Mutating a nanobody against a Variovorax transporter

The target is a transporter from Variovorax, possibly just one domain of it: MNPDIQLRHDVFAQLNWDPAVNACDVDVCVENGVVTLRGEVADEAQRQAAERAARRTEGLTTLQNRLIVRDSAGLHTLTQRTA

The starting binder is a nanobody (VHH): QVQLVESGGGLVQPGGSLRLSCAASGSSSSISYRGWYRQAPGKQRELVAHISYDGRAIYADSVKGRFTISRDNAKNTVYLQMNSLKPEDTAVYYCNELNIYDSGSSSKSARAYNSWGQGTQVTVSS

Predicted complex (target, then binder):
Amino acid sequence: MNPDIQLRHDVFAQLNWDPAVNACDVDVCVENGVVTLRGEVADEAQRQAAERAARRTEGLTTLQNRLIVRDSAGLHTLTQRTA
Amino acid sequence: QVQLVESGGGLVQPGGSLRLSCAASGSSSSISYRGWYRQAPGKQRELVAHISYDGRAIYADSVKGRFTISRDNAKNTVYLQMNSLKPEDTAVYYCNELNIYDSGSSSKSARAYNSWGQGTQVTVSS
Repeated sequence: MNPDIQLRHDVFAQLNWDPAVNACDVDVCVENGVVTLRGEVADEAQRQAAERAARRTEGLTTLQNRLIVRDSAGLHTLTQRTA
Repeated sequence: QVQLVESGGGLVQPGGSLRLSCAASGSSSSISYRGWYRQAPGKQRELVAHISYDGRAIYADSVKGRFTISRDNAKNTVYLQMNSLKPEDTAVYYCNELNIYDSGSSSKSARAYNSWGQGTQVTVSS
């Protein structure tokens, strides 16, 4: 049994449980109990929704939200765009 | 591909009980979370209950103490026992299976795939 793998699965479940979250391009990494969300989401609302969903996971203590908000070009440092 | 078939919905009086069943067929991972969601007309789909591959259950606040989720892994079936039903429980109930495929790498390797049933109507009315 690997507690980091269990935690990763539980966080994945929370992300997919929440209808406000599109987890399609979200990766969950867990090392030594530290959960990192990475990948891309459509906007800042999605980025915040993913963090809120992940934090509902029982046993989560440390979360790093490294999700990149996808602009028209998907660049990390660009400001959010709305339609 | 996982196919999910719900059964057990129907019309019931307030205070009554129903048991929903959801049988799964097709390829599933050994790491599967099963759940029930519901959607009333004009509302967003909401979680009702969720059960992990090792039997840990989570419930929406609105159903705690009244609904029980369970799973029978030998039959690939998940159940939702609904007691003390209220008119507010009226909705289409959807079965869900989340399969996780995990290579064991902590860096980025797990993938999650959702499957949904067609829904079964539950109506609580006198």

The site is a helical stretch of the target from Gln6 to Trp17, with Pro19 in a loop and Asp27 and Val28 in a strand. Residues are numbered sequentially, not by an antibody scheme. Every structure and outcome here is computed, and none comes from an experiment. Each design is compared with the template, the best design so far, which at first is the starting nanobody.

Is the p.Ser105Glu variant predicted to bind the target more tightly than the template? No, predicted binding is essentially unchanged. Neither version of this CDR3 position yields a reliable placement on the target, so there are no contacts to compare. Ser105 stays.

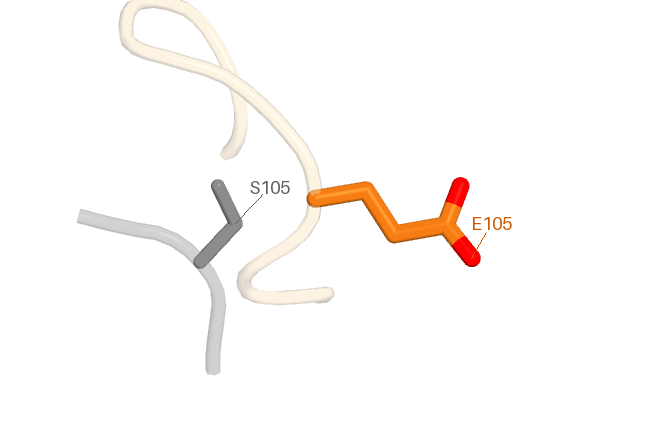
Close-up of p.Ser105Glu, old binder overlaid on the new pose, with the old side chain gray, the new one orange and no target residue (blue in later close-ups) near enough to draw. The close-ups each come from a single predicted structure, whose polar contacts are dashed; some don't hold up in repeat predictions, and the text doesn't count them.

Does p.Ala110Leu improve predicted binding, or is it a liability? It improves it. The previously unplaced binder now docks with CDR3's Leu110 against the target's Arg8 and Phe12. The longer nonpolar side chain probably reaches a surface that alanine cannot. This design becomes the template.

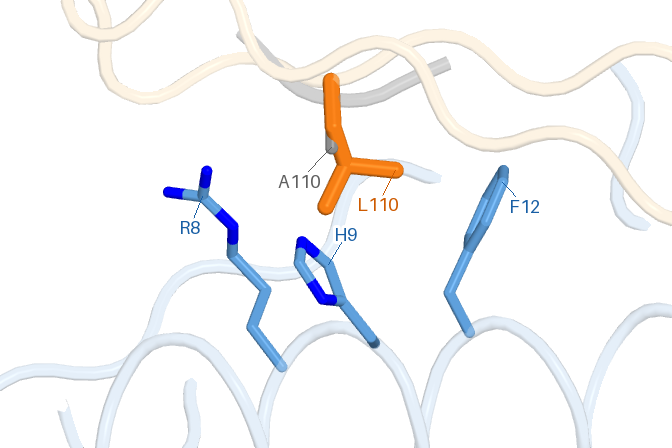
p.Ala110Leu with target Arg8, His9 and Phe12.

Is p.Asp102Gln a gain, a loss or neutral for binding? A predicted loss. Asp102 in CDR3 forms a salt bridge with the target's Arg8 and a hydrogen bond to its His9. Neutral glutamine only grazes Arg8, and a new contact between the binder's Leu110 and target His9 apparently cannot compensate.

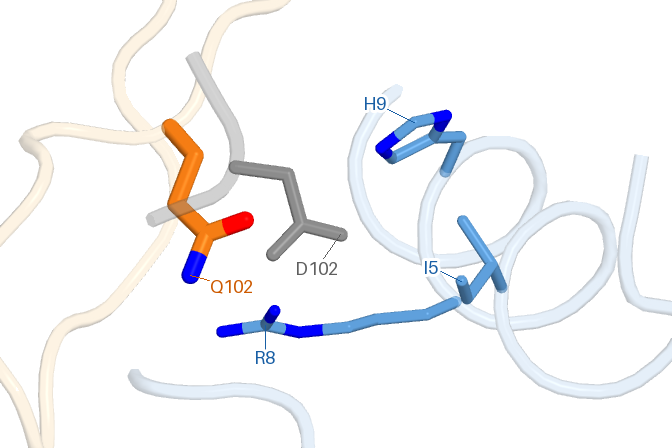
p.Asp102Gln with target Ile5, Arg8 and His9.

Should p.Leu98Phe bind more tightly than the template? No, it is predicted to bind more weakly. Leu98 in CDR3 rests on the target's Ala13. Phenylalanine also reaches target Phe12 and Asn16, and the binder's Leu110 picks up target His9, so the added contacts do not explain the decline.

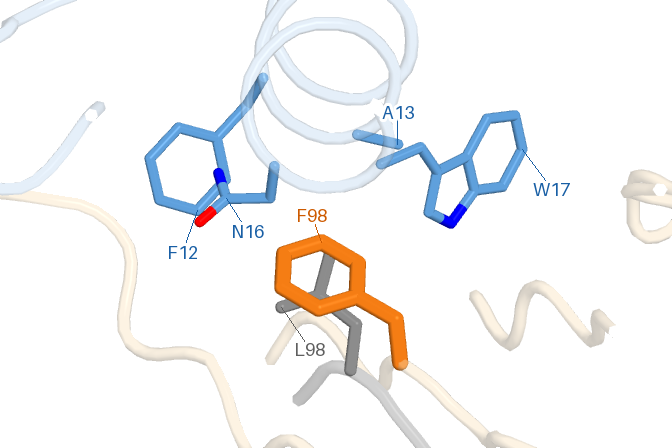
p.Leu98Phe with target Phe12, Ala13, Asn16 and Trp17.

Is p.Asn96Thr expected to help binding or hinder it? Neither; it is neutral. At the start of CDR3, asparagine and threonine both just brush the target's Trp17. The binder's Leu98 gains contact with that tryptophan to no clear benefit, and Asn96 stays.

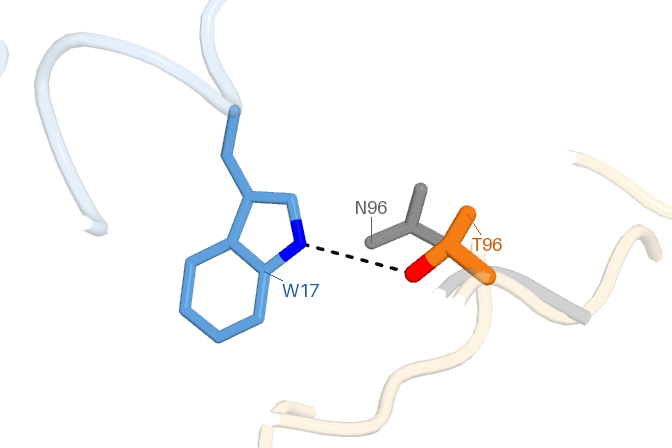
p.Asn96Thr with target Trp17, old binder overlaid on the new pose.

Does p.Tyr33Glu count as a gain, a loss or neutral? A large predicted loss. Tyr33 in CDR1 lies against the target's His9, Asp10, Ala13 and Trp17, hydrogen bonding to Asp10's side chain and backbone. With glutamate, the binder has no dependable pose. Removing the ring and putting a negative charge near that aspartate may both contribute.

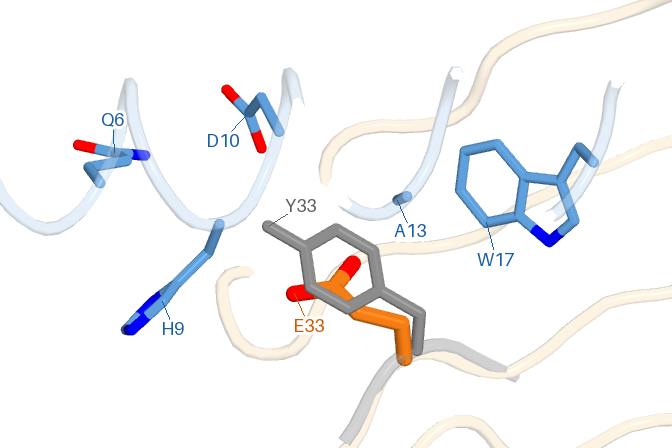
p.Tyr33Glu overlaid on the earlier pose, with target Gln6, His9, Asp10, Ala13 and Trp17.

Does the p.Leu98Asn variant hold the target more tightly? No, predicted binding is weaker. The leucine's contact with target Ala13 gives way to an uncertain placement of the whole binder. Asparagine is similar in size but polar, which suggests that this spot needs a nonpolar side chain.

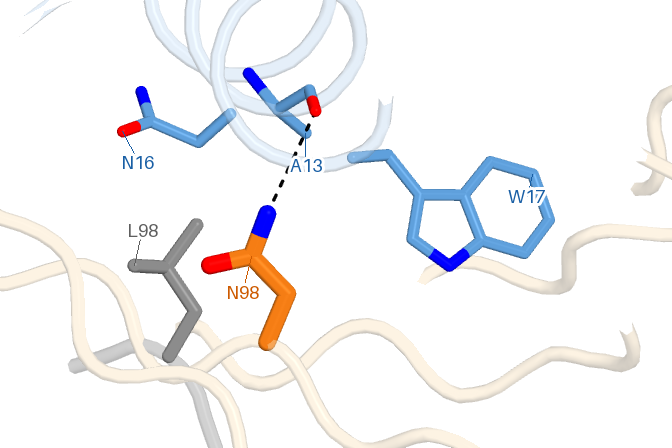
p.Leu98Asn with target Ala13, Asn16 and Trp17.

Is p.Leu110Phe an improvement or a liability? It is a predicted liability. Leucine nestles against the target's Arg8 and Phe12, whereas phenylalanine leaves the docking unresolved, as alanine does. The position seems to need the right size and shape as well as hydrophobicity.

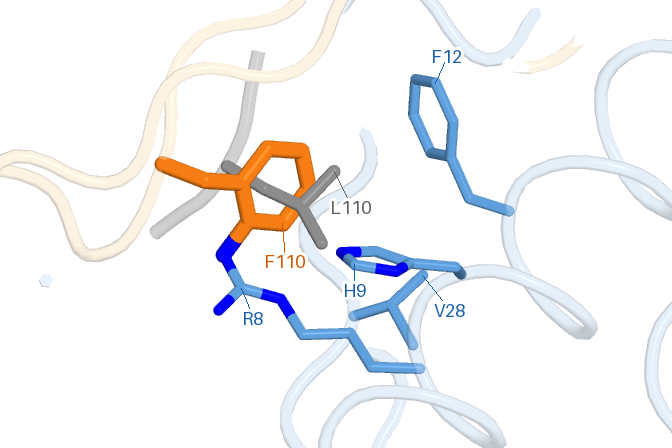
p.Leu110Phe with target Arg8, His9, Phe12 and Val28.

Where does p.His50Gly fall: gain, loss or neutral? Neutral, by prediction. His50 in CDR2 leans on the target's Trp17, which glycine hardly reaches. The binder's Tyr37 also stops leaning on that ring, but its Ile58 moves against it and its Tyr33 gains a hydrogen bond to the target's His9 backbone. These shifts may cancel out, and His50 stays.

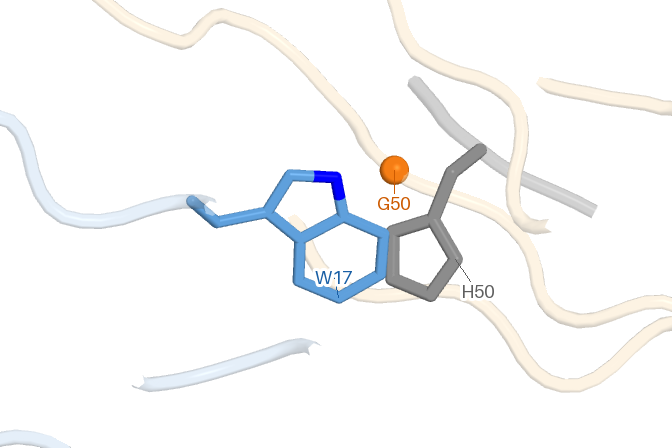
p.His50Gly with target Trp17.

Is the p.Ile58Phe variant expected to bind more tightly than the template? Yes, its predicted binding is tighter. Ile58 in CDR2 has no consistent partner, and phenylalanine only skims the target's Glu58, while the binder's Leu98 gains contact with target Trp17. The benefit may be indirect, since the new ring itself touches so little. This design becomes the template.

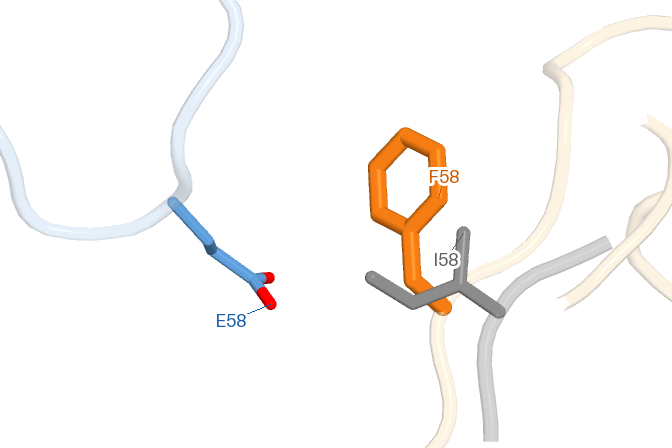
p.Ile58Phe with target Glu58.

Does p.Ile31Thr help or harm predicted binding? It harms it. Ile31 in CDR1 sits against the target's His9, and the smaller, more polar threonine loses that hold. The binder's Tyr53 also loses its hydrogen bond to that histidine, although its Asp102 presses closer. Nonpolar cover for the ring appears useful.

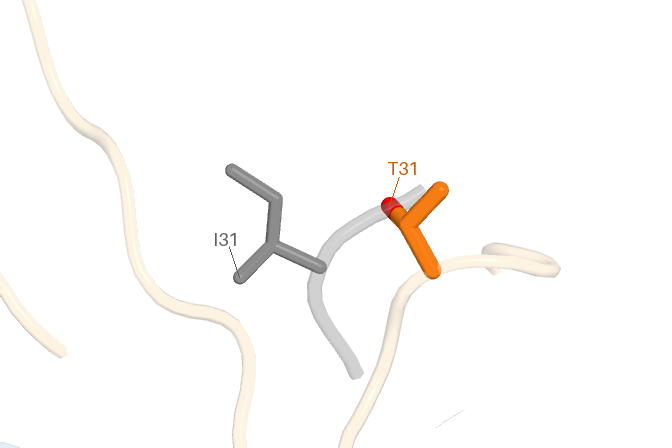
p.Ile31Thr, old binder overlaid on the new pose, with no target residue near enough to draw.

Is p.Asp54Glu a gain, a loss or neutral? A large predicted gain. Asp54 in CDR2 hydrogen bonds to the target's Gln6, yet the longer glutamate makes no lasting contact. Elsewhere, the binder's Leu47 and Phe58 settle against target Trp17, and its Asp102 against target His9. Its Tyr33 stops stacking against His9, and its Tyr53 and Asn96 lose hydrogen bonds to His9 and Trp17 respectively. The binder may be reseating with better cover of the tryptophan, though the contacts do not clearly account for so large a change. This design becomes the template.

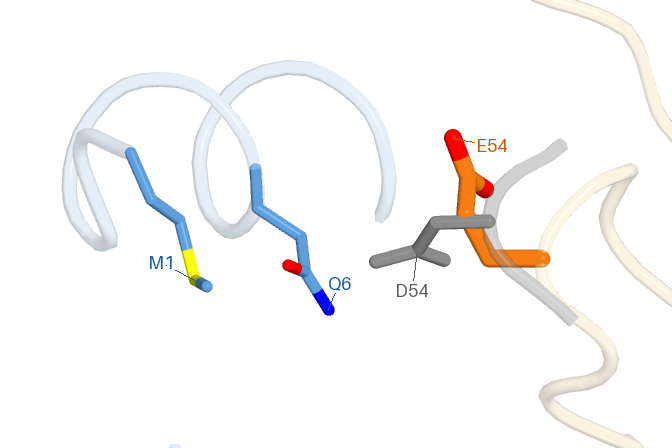
p.Asp54Glu with target Met1 and Gln6.

Does p.Tyr33Asn bind more tightly than this template? No, predicted binding is far weaker. The tyrosine hydrogen bonds to the target's Asp10 side chain and the backbone of His9 and Asp10, while touching Ala13 and Trp17. Asparagine gives no trustworthy pose. It is uncharged, so the missing ring and reach are the likelier problem.

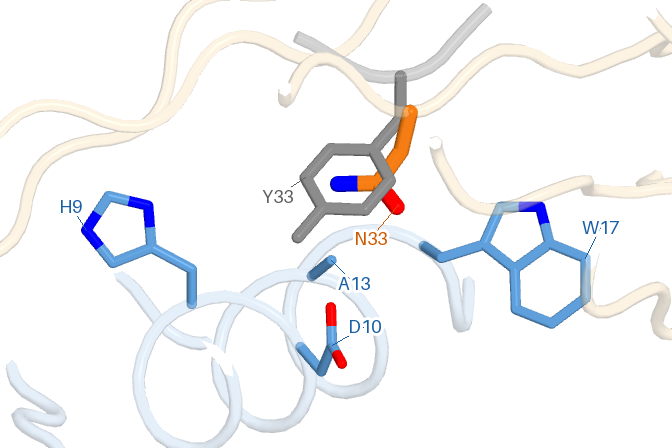
p.Tyr33Asn with target His9, Asp10, Ala13 and Trp17.

Is p.Asp102Tyr an asset or a liability? Neither; it is predicted to be neutral. Tyrosine gives up the salt bridge to target Arg8 but keeps both a hydrogen bond and close contact with target His9, which the binder's Leu110 now touches too. Since glutamine loses both partners and fares worse, holding the histidine may matter more than charge. Asp102 stays.

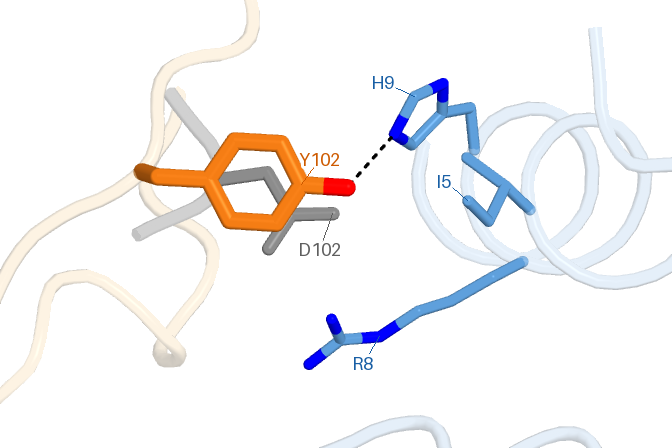
p.Asp102Tyr with target Ile5, Arg8 and His9.

Does p.Arg56Gln amount to a gain, a loss or no change? A large predicted loss. Arg56 in CDR2 lies along the target's Gln6 and forms a salt bridge with its Asp10. Glutamine contacts target Glu58 instead. The binder's Tyr33 loses its bond to the target's His9 backbone, and its Phe58 leaves target Trp17. The charge pair probably steadies the wider interface.

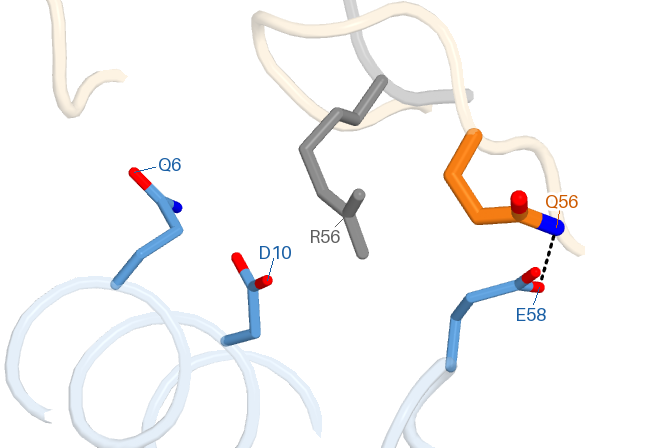
p.Arg56Gln with target Gln6, Asp10 and Glu58.

Is tighter binding expected from p.Tyr33Lys? No, predicted binding is far weaker. Lysine could in principle pair with the target's Asp10, but the tyrosine's hydrogen bonds and its contacts with target Ala13 and Trp17 give way to no credible pose. Acidic, neutral and basic replacements all fare badly, pointing to the aromatic ring and its hydroxyl.

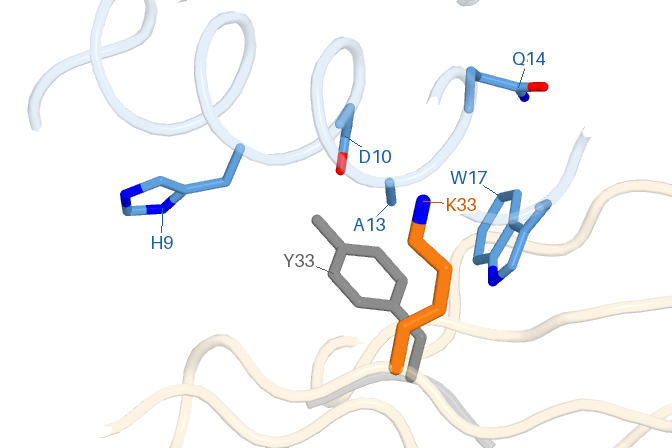
p.Tyr33Lys overlaid on the earlier pose, with target His9, Asp10, Ala13, Gln14 and Trp17.

On the current template, does p.Leu98Phe improve binding or impair it? It is predicted to impair it. Leu98 now meets the target's Ala13, Asn16 and Trp17, and phenylalanine adds target Phe12. However, the binder's Tyr37 loses its hydrogen bond to the target's Trp17 backbone, and its Ile100 loses target Ala13. The bulkier ring may push these neighbors away.

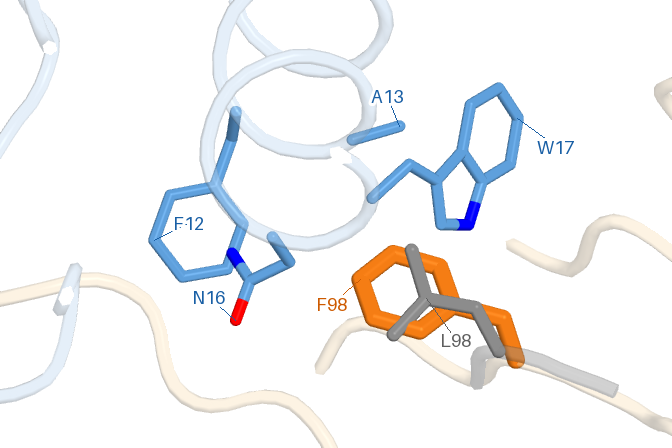
p.Leu98Phe with target Phe12, Ala13, Asn16 and Trp17.

Is p.Leu98Ala a gain, a loss or neutral? A large predicted loss. Alanine gives up the target's Ala13 and Trp17 and scarcely reaches its Asn16. The binder's Asn114 gains a hydrogen bond to that asparagine, but its Tyr33 loses one to the target's His9 backbone. Leucine seems to fill a space for which alanine is too small, phenylalanine too large and asparagine too polar.

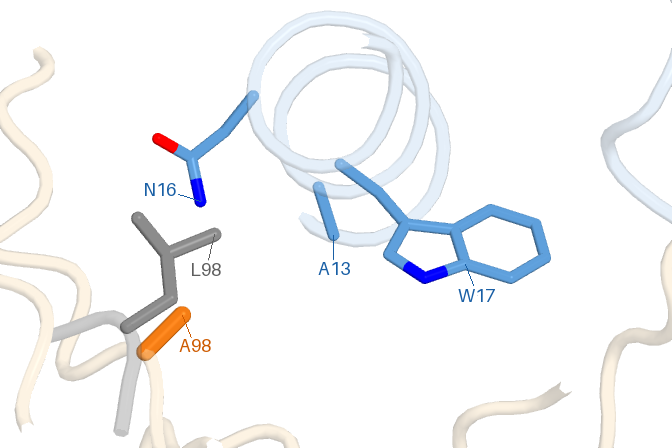
p.Leu98Ala with target Ala13, Asn16 and Trp17.

The best design overall carries p.Asp54Glu/p.Ile58Phe/p.Ala110Leu. It is predicted to bind far better than the starting nanobody, with moderate confidence in the modelled interface. Its sequence is: QVQLVESGGGLVQPGGSLRLSCAASGSSSSISYRGWYRQAPGKQRELVAHISYEGRAFYADSVKGRFTISRDNAKNTVYLQMNSLKPEDTAVYYCNELNIYDSGSSSKSLRAYNSWGQGTQVTVSS

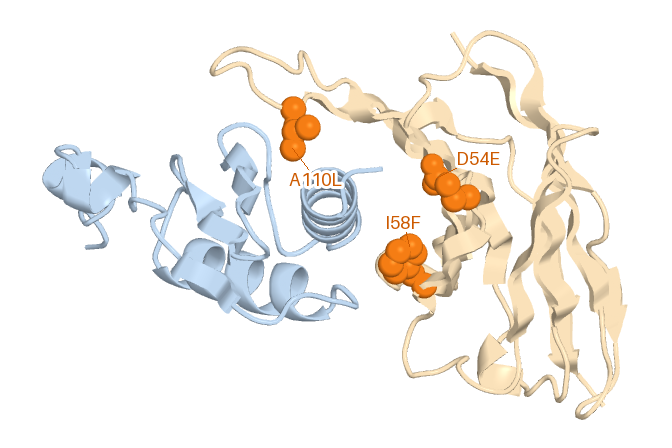
The final complex, with the target pale blue, the binder pale orange and side chains that differ from the start as orange spheres.

What does this target want from a binder? The predictions favor a close-fitting cover over its helix, with polar anchors. Binder Tyr33 supplies a ring against target Ala13 and Trp17 and hydrogen bonds around Asp10, the residue that binder Arg56 meets with a positive charge. Leucine suits binder position 98, beside target Ala13, Asn16 and Trp17, and position 110, against target Arg8 and Phe12. Target His9 favors nonpolar Ile31 and a hydrogen-bonding partner at binder position 102, either aspartate or tyrosine. The binder's Tyr37, Leu47, His50 and Phe58 surround target Trp17, although His50 appears dispensable. Glutamate is favored over aspartate at binder position 54, apparently indirectly.

The predictions argue against trading binder Tyr33 for a nonaromatic polar residue, neutralizing Arg56, or placing threonine at 31 or glutamine at 102. They also disfavor phenylalanine or alanine in place of either Leu98 or Leu110, and a polar residue at 98: here, fit appears to matter more than touching additional target residues.